Interviewer: The target is a MarR family transcriptional regulator from Sphingomonadaceae: MAAERRARVCRLLIAEREIAGRLIDKIFVSNPLWDILLDIYLAEFEGRLVYQTCLAPGAPPANPHRQSRRLARLGVVERMLDPMDNRRINVRLTPEMRSSFDELMDSLGSLWANE

The starting design is a 94-residue minibinder: SAKEQAKILTKMIASLVISPAFQVSIFGESPEEREKAKELVELHKELLKEGKSTREALNEVIKEAEKHAELYPELLRYYYILRRQLEKVEAAAQ

Predicted complex (target, then binder):
Amino acid sequence: MAAERRARVCRLLIAEREIAGRLIDKIFVSNPLWDILLDIYLAEFEGRLVYQTCLAPGAPPANPHRQSRRLARLGVVERMLDPMDNRRINVRLTPEMRSSFDELMDSLGSLWANE
Amino acid sequence: SAKEQAKILTKMIASLVISPAFQVSIFGESPEEREKAKELVELHKELLKEGKSTREALNEVIKEAEKHAELYPELLRYYYILRRQLEKVEAAAQ
């Protein structure tokens, strides 16, 4: 119930950013790492694994180990060995950051539900 | 209708006020930048709980953010763009 509402709000937030970037100003989609964090949050509701390599999209590719270590130092993500393939590293939000994202989704959900 | 679309767009703008400050509270380079951005997130939440309109809440958040403008100039640029967009939406609904 709460998890389902939070996932729905997260999907709406992802869509809202794309719309704002197209219709208002590109500044609203200028941080691709934010989109990746929203997908990491959403992946837990969807039973998906997210690999560390997603943290460095682009051409030329950024260094995903550097981004992953920085976000871990900031308490945003935690890194885990993939249980099916020890050569791969998964990422997920730390419990503290997940709680912050939960609060964000609850706030946005309340904002959008009013009226 | 044009009035209903303006209500939807106003809600979108209100939600966009929270997101950039929340991002700075995570990604800001200094602890001071992160802490001040977190204060803006909390201010916005409280203003909406008090029943402030989207315009009133945005204007108060901008006023507070301007006190520390050197910490997050890109955040202020986001907010000025949002304020201009909100003015257009409100004008179109008249």

How does it sit?

Designer: Binder helix 1 runs along the target's Glu16, Trp34, Leu104 and Trp112, while helix 4 covers the target's Ile24, Ile27 and Phe28. These structures and all effects on binding are a prediction model's guesses, presumably reasonable but unmeasured.

Interviewer: What does the binder's Ser19 to Thr do, in helix 1?

Designer: It is predicted to improve binding. Serine only grazes the target's Trp34, whereas threonine rests against its Leu13, probably helped by the extra methyl group. This mutant becomes the incumbent.

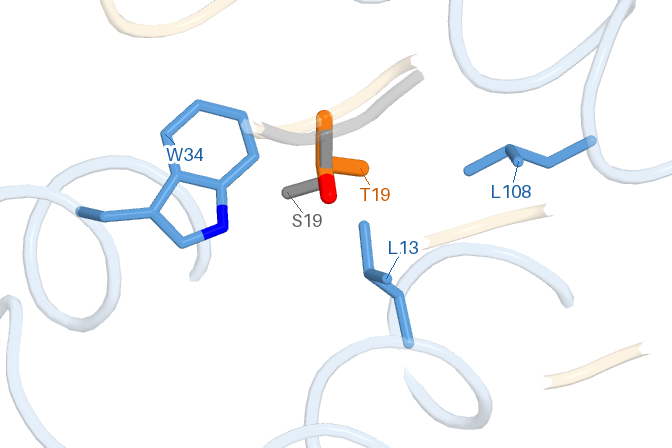
Ser19 to Thr, with the old side chain gray, the new one orange, and target residues Leu13, Trp34 and Leu108 blue. Each close-up shows one of several predicted models, with close polar atoms joined by dashes; the discussion ignores those that don't recur across predictions.

Interviewer: Next, Arg34 to Gly in helix 2, with Gln85 to Val in helix 4?

Designer: The modelled interaction gets weaker. Valine still meets the target's Ile24, but glycine gives up arginine's faint touch on target Leu74, and helix 1 loses some packing. Glycine may loosen its helix, though either mutation could be responsible.

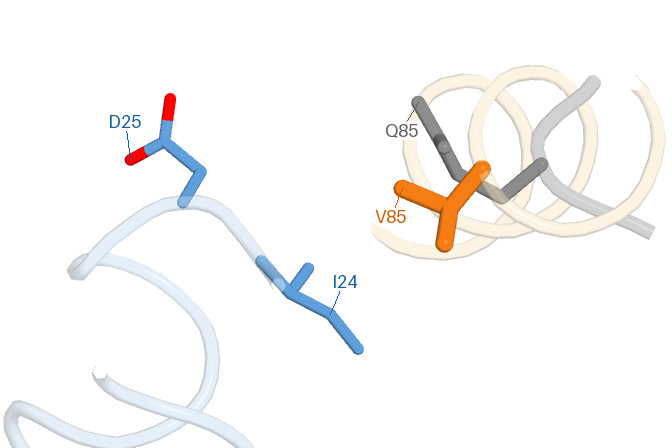
Gln85 to Val, near target Ile24 and Asp25.

Interviewer: And Ala14 to Ser in helix 1, with Val41 to Leu in helix 2?

Designer: Expected affinity hardly moves. The more polar serine only skims the target's Leu111, where alanine sat snugly, and neither residue at 41 holds a lasting contact with the target.

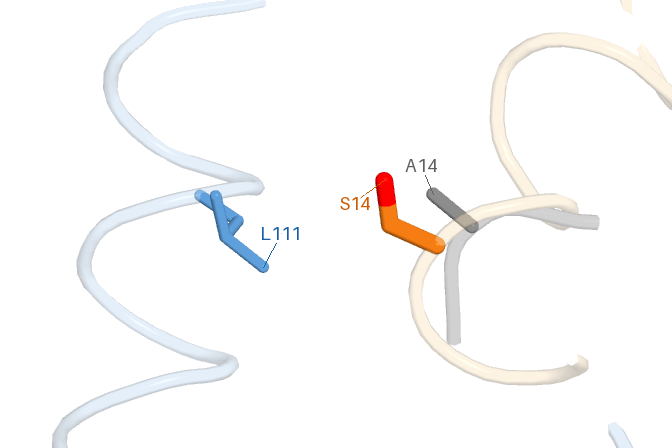
Ala14 to Ser, beside target Leu111.

Interviewer: What about Leu16 to Glu in helix 1, plus Arg77 to Met in helix 4?

Designer: The pair is predicted to impair binding severely. Leucine lay against the target's Ala20 and Phe28; glutamate instead brings negative charge close to target Glu16, which loses its hydrogen bond with binder Ser15. Methionine reaches target Phe28. Repulsion is plausible, but the mutations' effects aren't separated.

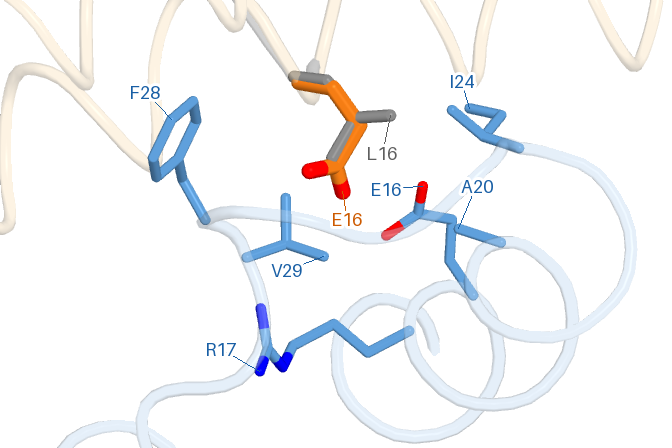
Leu16 to Glu, among target Glu16, Ala20 and Phe28.

Interviewer: Lys11 to Glu in helix 1, with Ile81 to Met in helix 4?

Designer: That is expected to reduce affinity. Lysine leaned on the target's Trp112 and Glu115, while glutamate merely brushes its Trp112 and Glu16, perhaps a poor match for such acidic surroundings. Methionine also shifts position 81 from target Asp25 to Ile27 and Phe28.

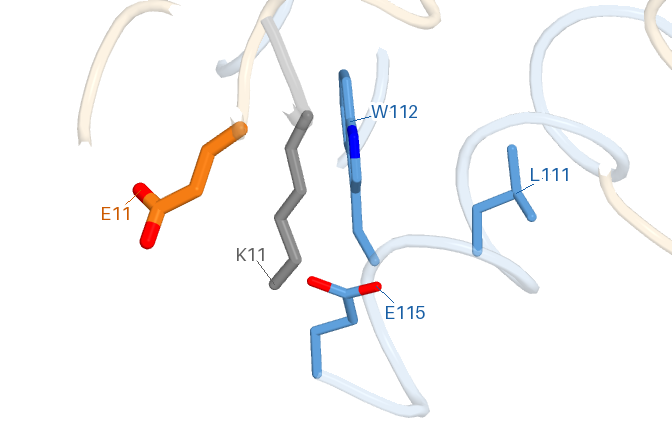
Lys11 to Glu, near target Trp112 and Glu115.

Interviewer: How about Ile26 to Phe in helix 1, together with Arg77 to Met?

Designer: The modelled interaction gets much weaker. The ring keeps the target's Met97 but exchanges its Val76 for Ser100, and may be too bulky there. Methionine, like arginine, just grazes target Ile27. Both large setbacks share Arg77 to Met, making it a suspect too.

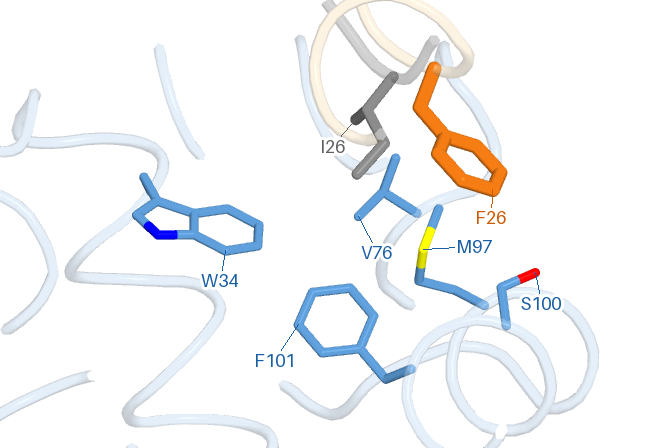
Ile26 to Phe, with target Val76, Met97 and Ser100.

Interviewer: Then Gln23 to Arg in helix 1, with Arg77 to Ala?

Designer: This mutant is predicted to impair binding. The new arginine stays against the target's Trp34 but lacks glutamine's hydrogen bond to target Asn31, and Ala77 has no stable contact. Arg77 may matter more than its light touch suggests, although it never changes alone.

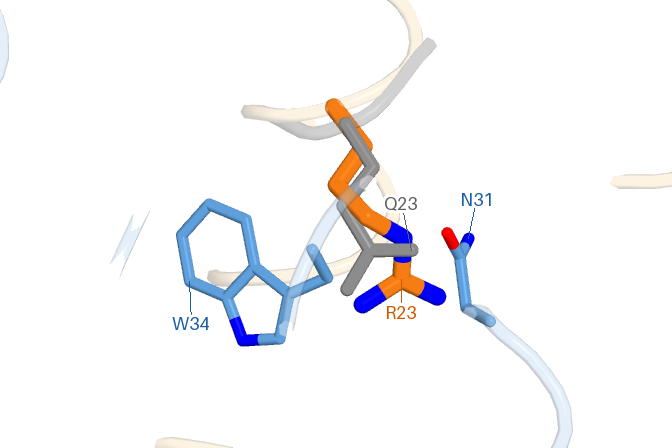
Gln23 to Arg, beside target Asn31 and Trp34.

Interviewer: What happens with Tyr78 to Thr and Gln85 to Phe, both in helix 4?

Designer: The modelled interaction gets stronger. Threonine contacts the target's Phe28 where tyrosine met its Ile27, and phenylalanine takes over from glutamine against target Ile24. A ring plausibly covers that greasy patch better, but the credit belongs to the pair. Both join Thr19 in the incumbent.

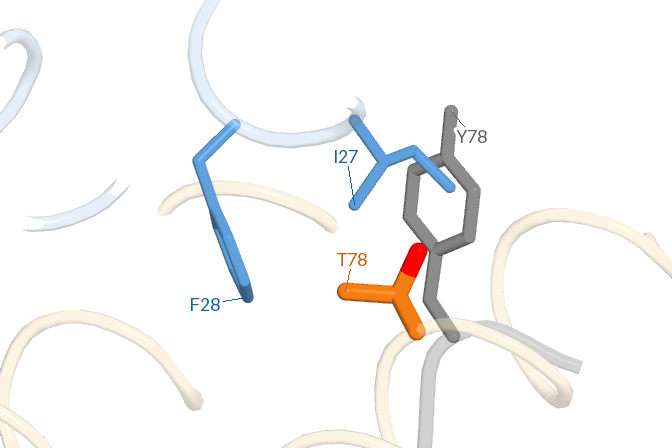
Tyr78 to Thr, near target Ile27 and Phe28.

Interviewer: And Gln23 to Ser alone?

Designer: Predicted binding stays about level. Serine preserves both the hydrogen bond to the target's Asn31 and the contact with its Trp34, so a short polar side chain seems sufficient.

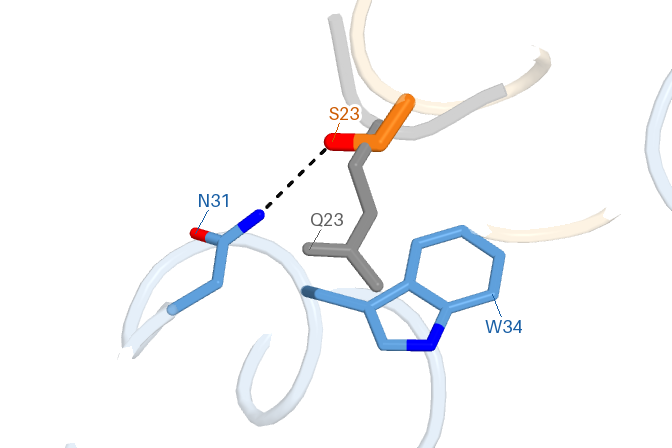
Gln23 to Ser, with target Asn31 and Trp34.

Interviewer: Leu16 to Val?

Designer: Little changes in expected affinity. The shorter valine lets go of the target's Glu16 but still reaches its Ala20 and Phe28, keeping the hydrophobic part of leucine's role.

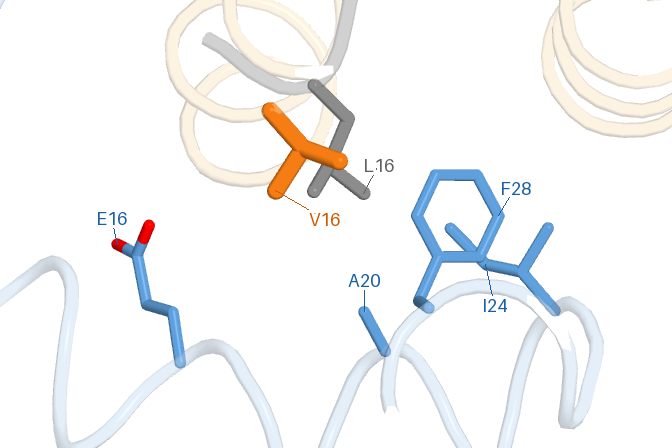
Leu16 to Val, near target Glu16, Ala20 and Phe28.

Interviewer: What about Met12 to Ile in helix 1, with Arg34 to Gln?

Designer: That is expected to reduce affinity sharply, and the binder can no longer be placed reliably. Methionine lay along the target's Glu16, while Arg34 had no persistent contact. Branched isoleucine might fit badly, but without a trustworthy pose the contacts can't explain the loss.

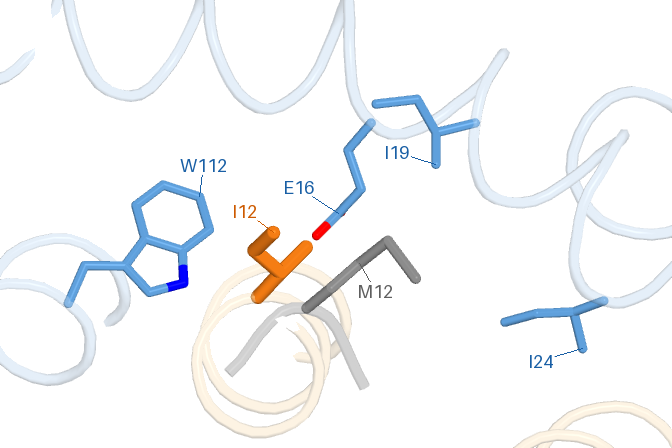
Met12 to Ile, laid onto the incumbent's pose, near target Glu16, Ile19 and Ile24.

Interviewer: Leu16 to Lys, with Arg34 to Lys?

Designer: The modelled interaction is about as strong as before. Lys16 forms a salt bridge with the target's Glu16 and retains its Phe28, while Lys34 brushes target Leu74. Binder Ser15 loses its hydrogen bond to that glutamate, possibly offsetting the new bridge.

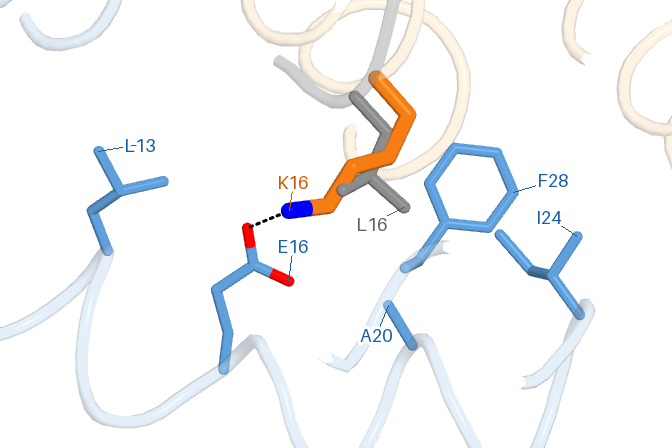
Leu16 to Lys, with target Glu16 and Phe28.

Interviewer: And Gln23 to Ile?

Designer: No real shift in binding is predicted. Isoleucine stays on the target's Trp34 without bonding to its Asn31. That hydrogen bond looks dispensable, so its loss alone is unlikely to explain the Arg23 mutant.

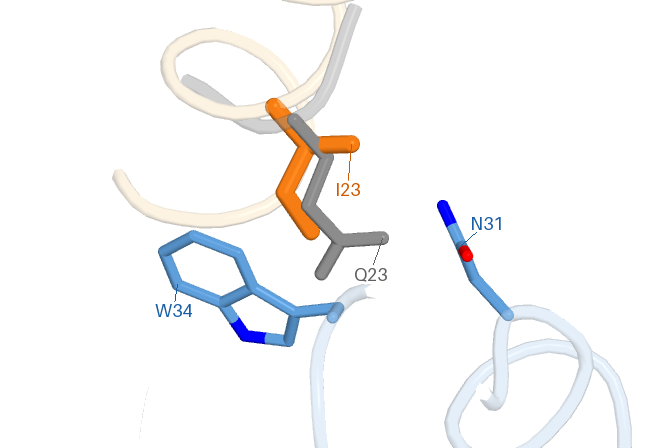
Gln23 to Ile, next to target Asn31 and Trp34.

Interviewer: How do Lys7 to Met and Leu16 to Gln fare, both in helix 1?

Designer: Expected affinity holds steady. Methionine gives up lysine's salt bridge with the target's Glu115, while glutamine hydrogen-bonds to target Glu16 and keeps Ala20 and Phe28. These changes may cancel, or both may matter little.

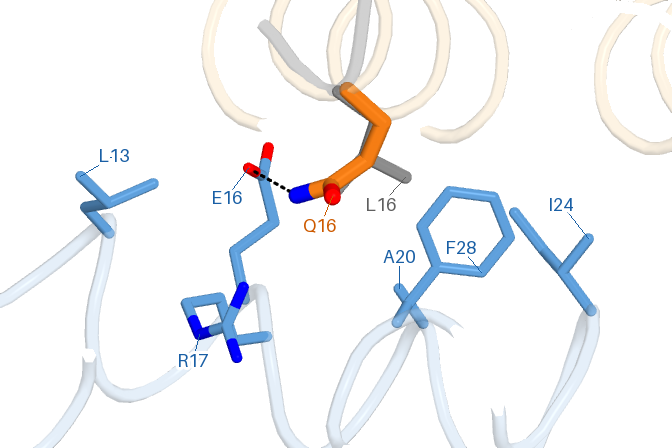
Leu16 to Gln, among target Glu16, Ala20 and Phe28.

Interviewer: Ile26 to Gln, with Leu48 to Met in helix 2?

Designer: They leave the modelled interaction much as it was. Gln26 still lies against the target's Met97, and Met48 against its Leu111. Both side chains are flexible, which may help them fill the same places.

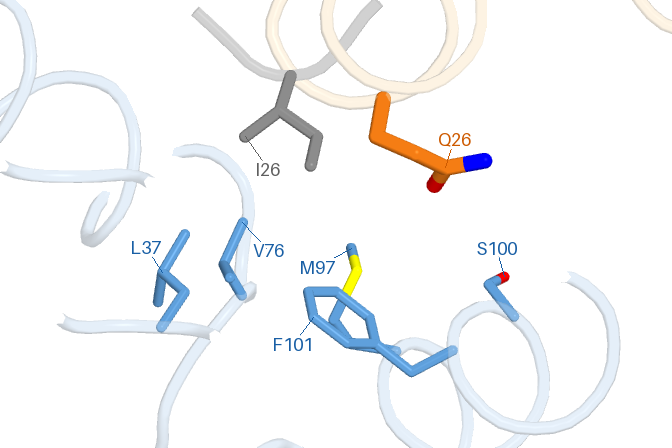
Ile26 to Gln, near target Val76 and Met97.

Interviewer: What about Thr10 to Lys and Ala14 to Asp, in helix 1?

Designer: Together they are expected to enhance affinity. The contacts don't show why: neither residue at 10 settles on the target, and aspartate meets target Leu111 as alanine did. Opposite charges one turn apart might steady the binder's helix. The incumbent takes both mutations.

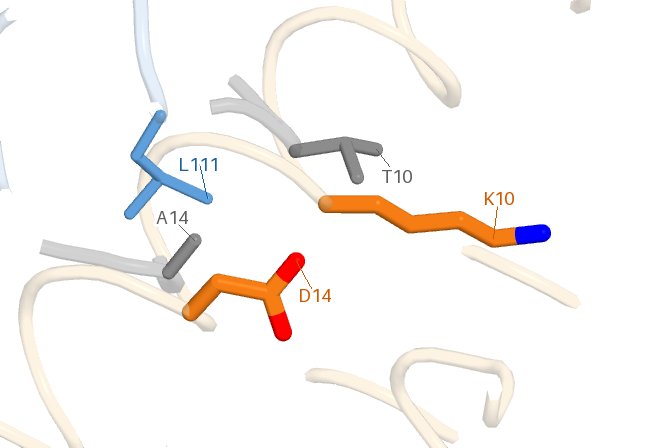
Ala14 to Asp and Thr10 to Lys, with target Leu111.

Interviewer: And Leu48 to Tyr?

Designer: Predicted binding is essentially unchanged. Tyrosine keeps leucine's contact with the target's Leu111 and adds a hydrogen bond to its Asn114, a loop residue where water may compete. Leucine stays.

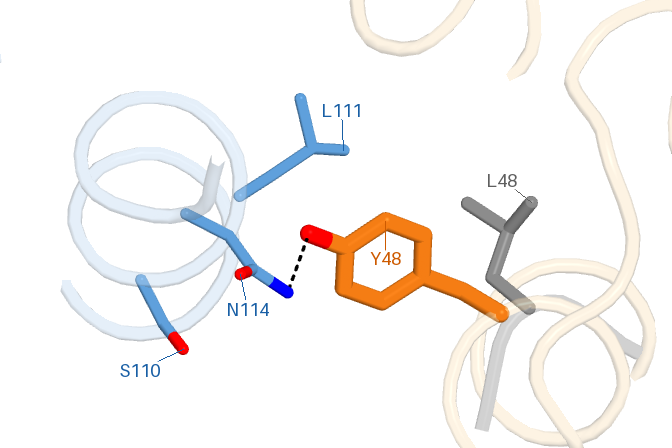
Leu48 to Tyr, beside target Leu111 and Asn114.

Interviewer: Which design comes out best overall?

Designer: The one carrying Thr10 to Lys, Ala14 to Asp, Ser19 to Thr, Tyr78 to Thr and Gln85 to Phe. Its modelled interaction is far stronger than the starting design's, and the interface is confidently predicted.

Its sequence is: SAKEQAKILKKMIDSLVITPAFQVSIFGESPEEREKAKELVELHKELLKEGKSTREALNEVIKEAEKHAELYPELLRTYYILRRFLEKVEAAAQ

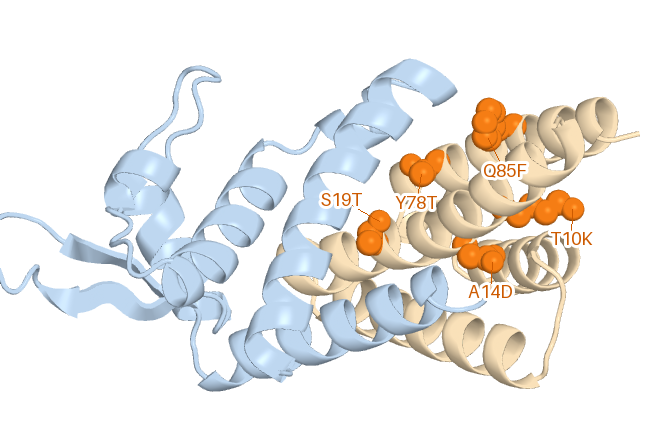
The final complex, with the target pale blue, the binder pale orange and side chains that differ from the start as orange spheres.

Interviewer: So what does this target want from a binder?

Designer: The predictions favor two hydrophobic surfaces. In helix 1, binder Phe22, Ile26 and Phe27 cover the target's Trp34, Leu71, Met97 and Phe101, though neither phenylalanine is varied here. In helix 4, binder Thr78, Ile81, Leu82 and Phe85 cover the target's Ile24, Ile27 and Phe28, with a small residue at 78 and a ring at 85 favored as a pair.

They also favor threonine at binder position 19, and Lys10 together with Asp14. Binder Ser15 supplies a hydrogen bond to target Glu16, and Lys11 sits by the target's acidic tail. Binder positions 16, 23 and 48 accept varied side chains that keep touching target Phe28, Trp34 and Leu111 respectively, and extra polar bonds bring no clear predicted gain.

On evidence from paired mutations only, the predictions argue against glutamate at binder positions 11 or 16, phenylalanine at 26, isoleucine at 12, glycine or glutamine at 34, and replacing Arg77.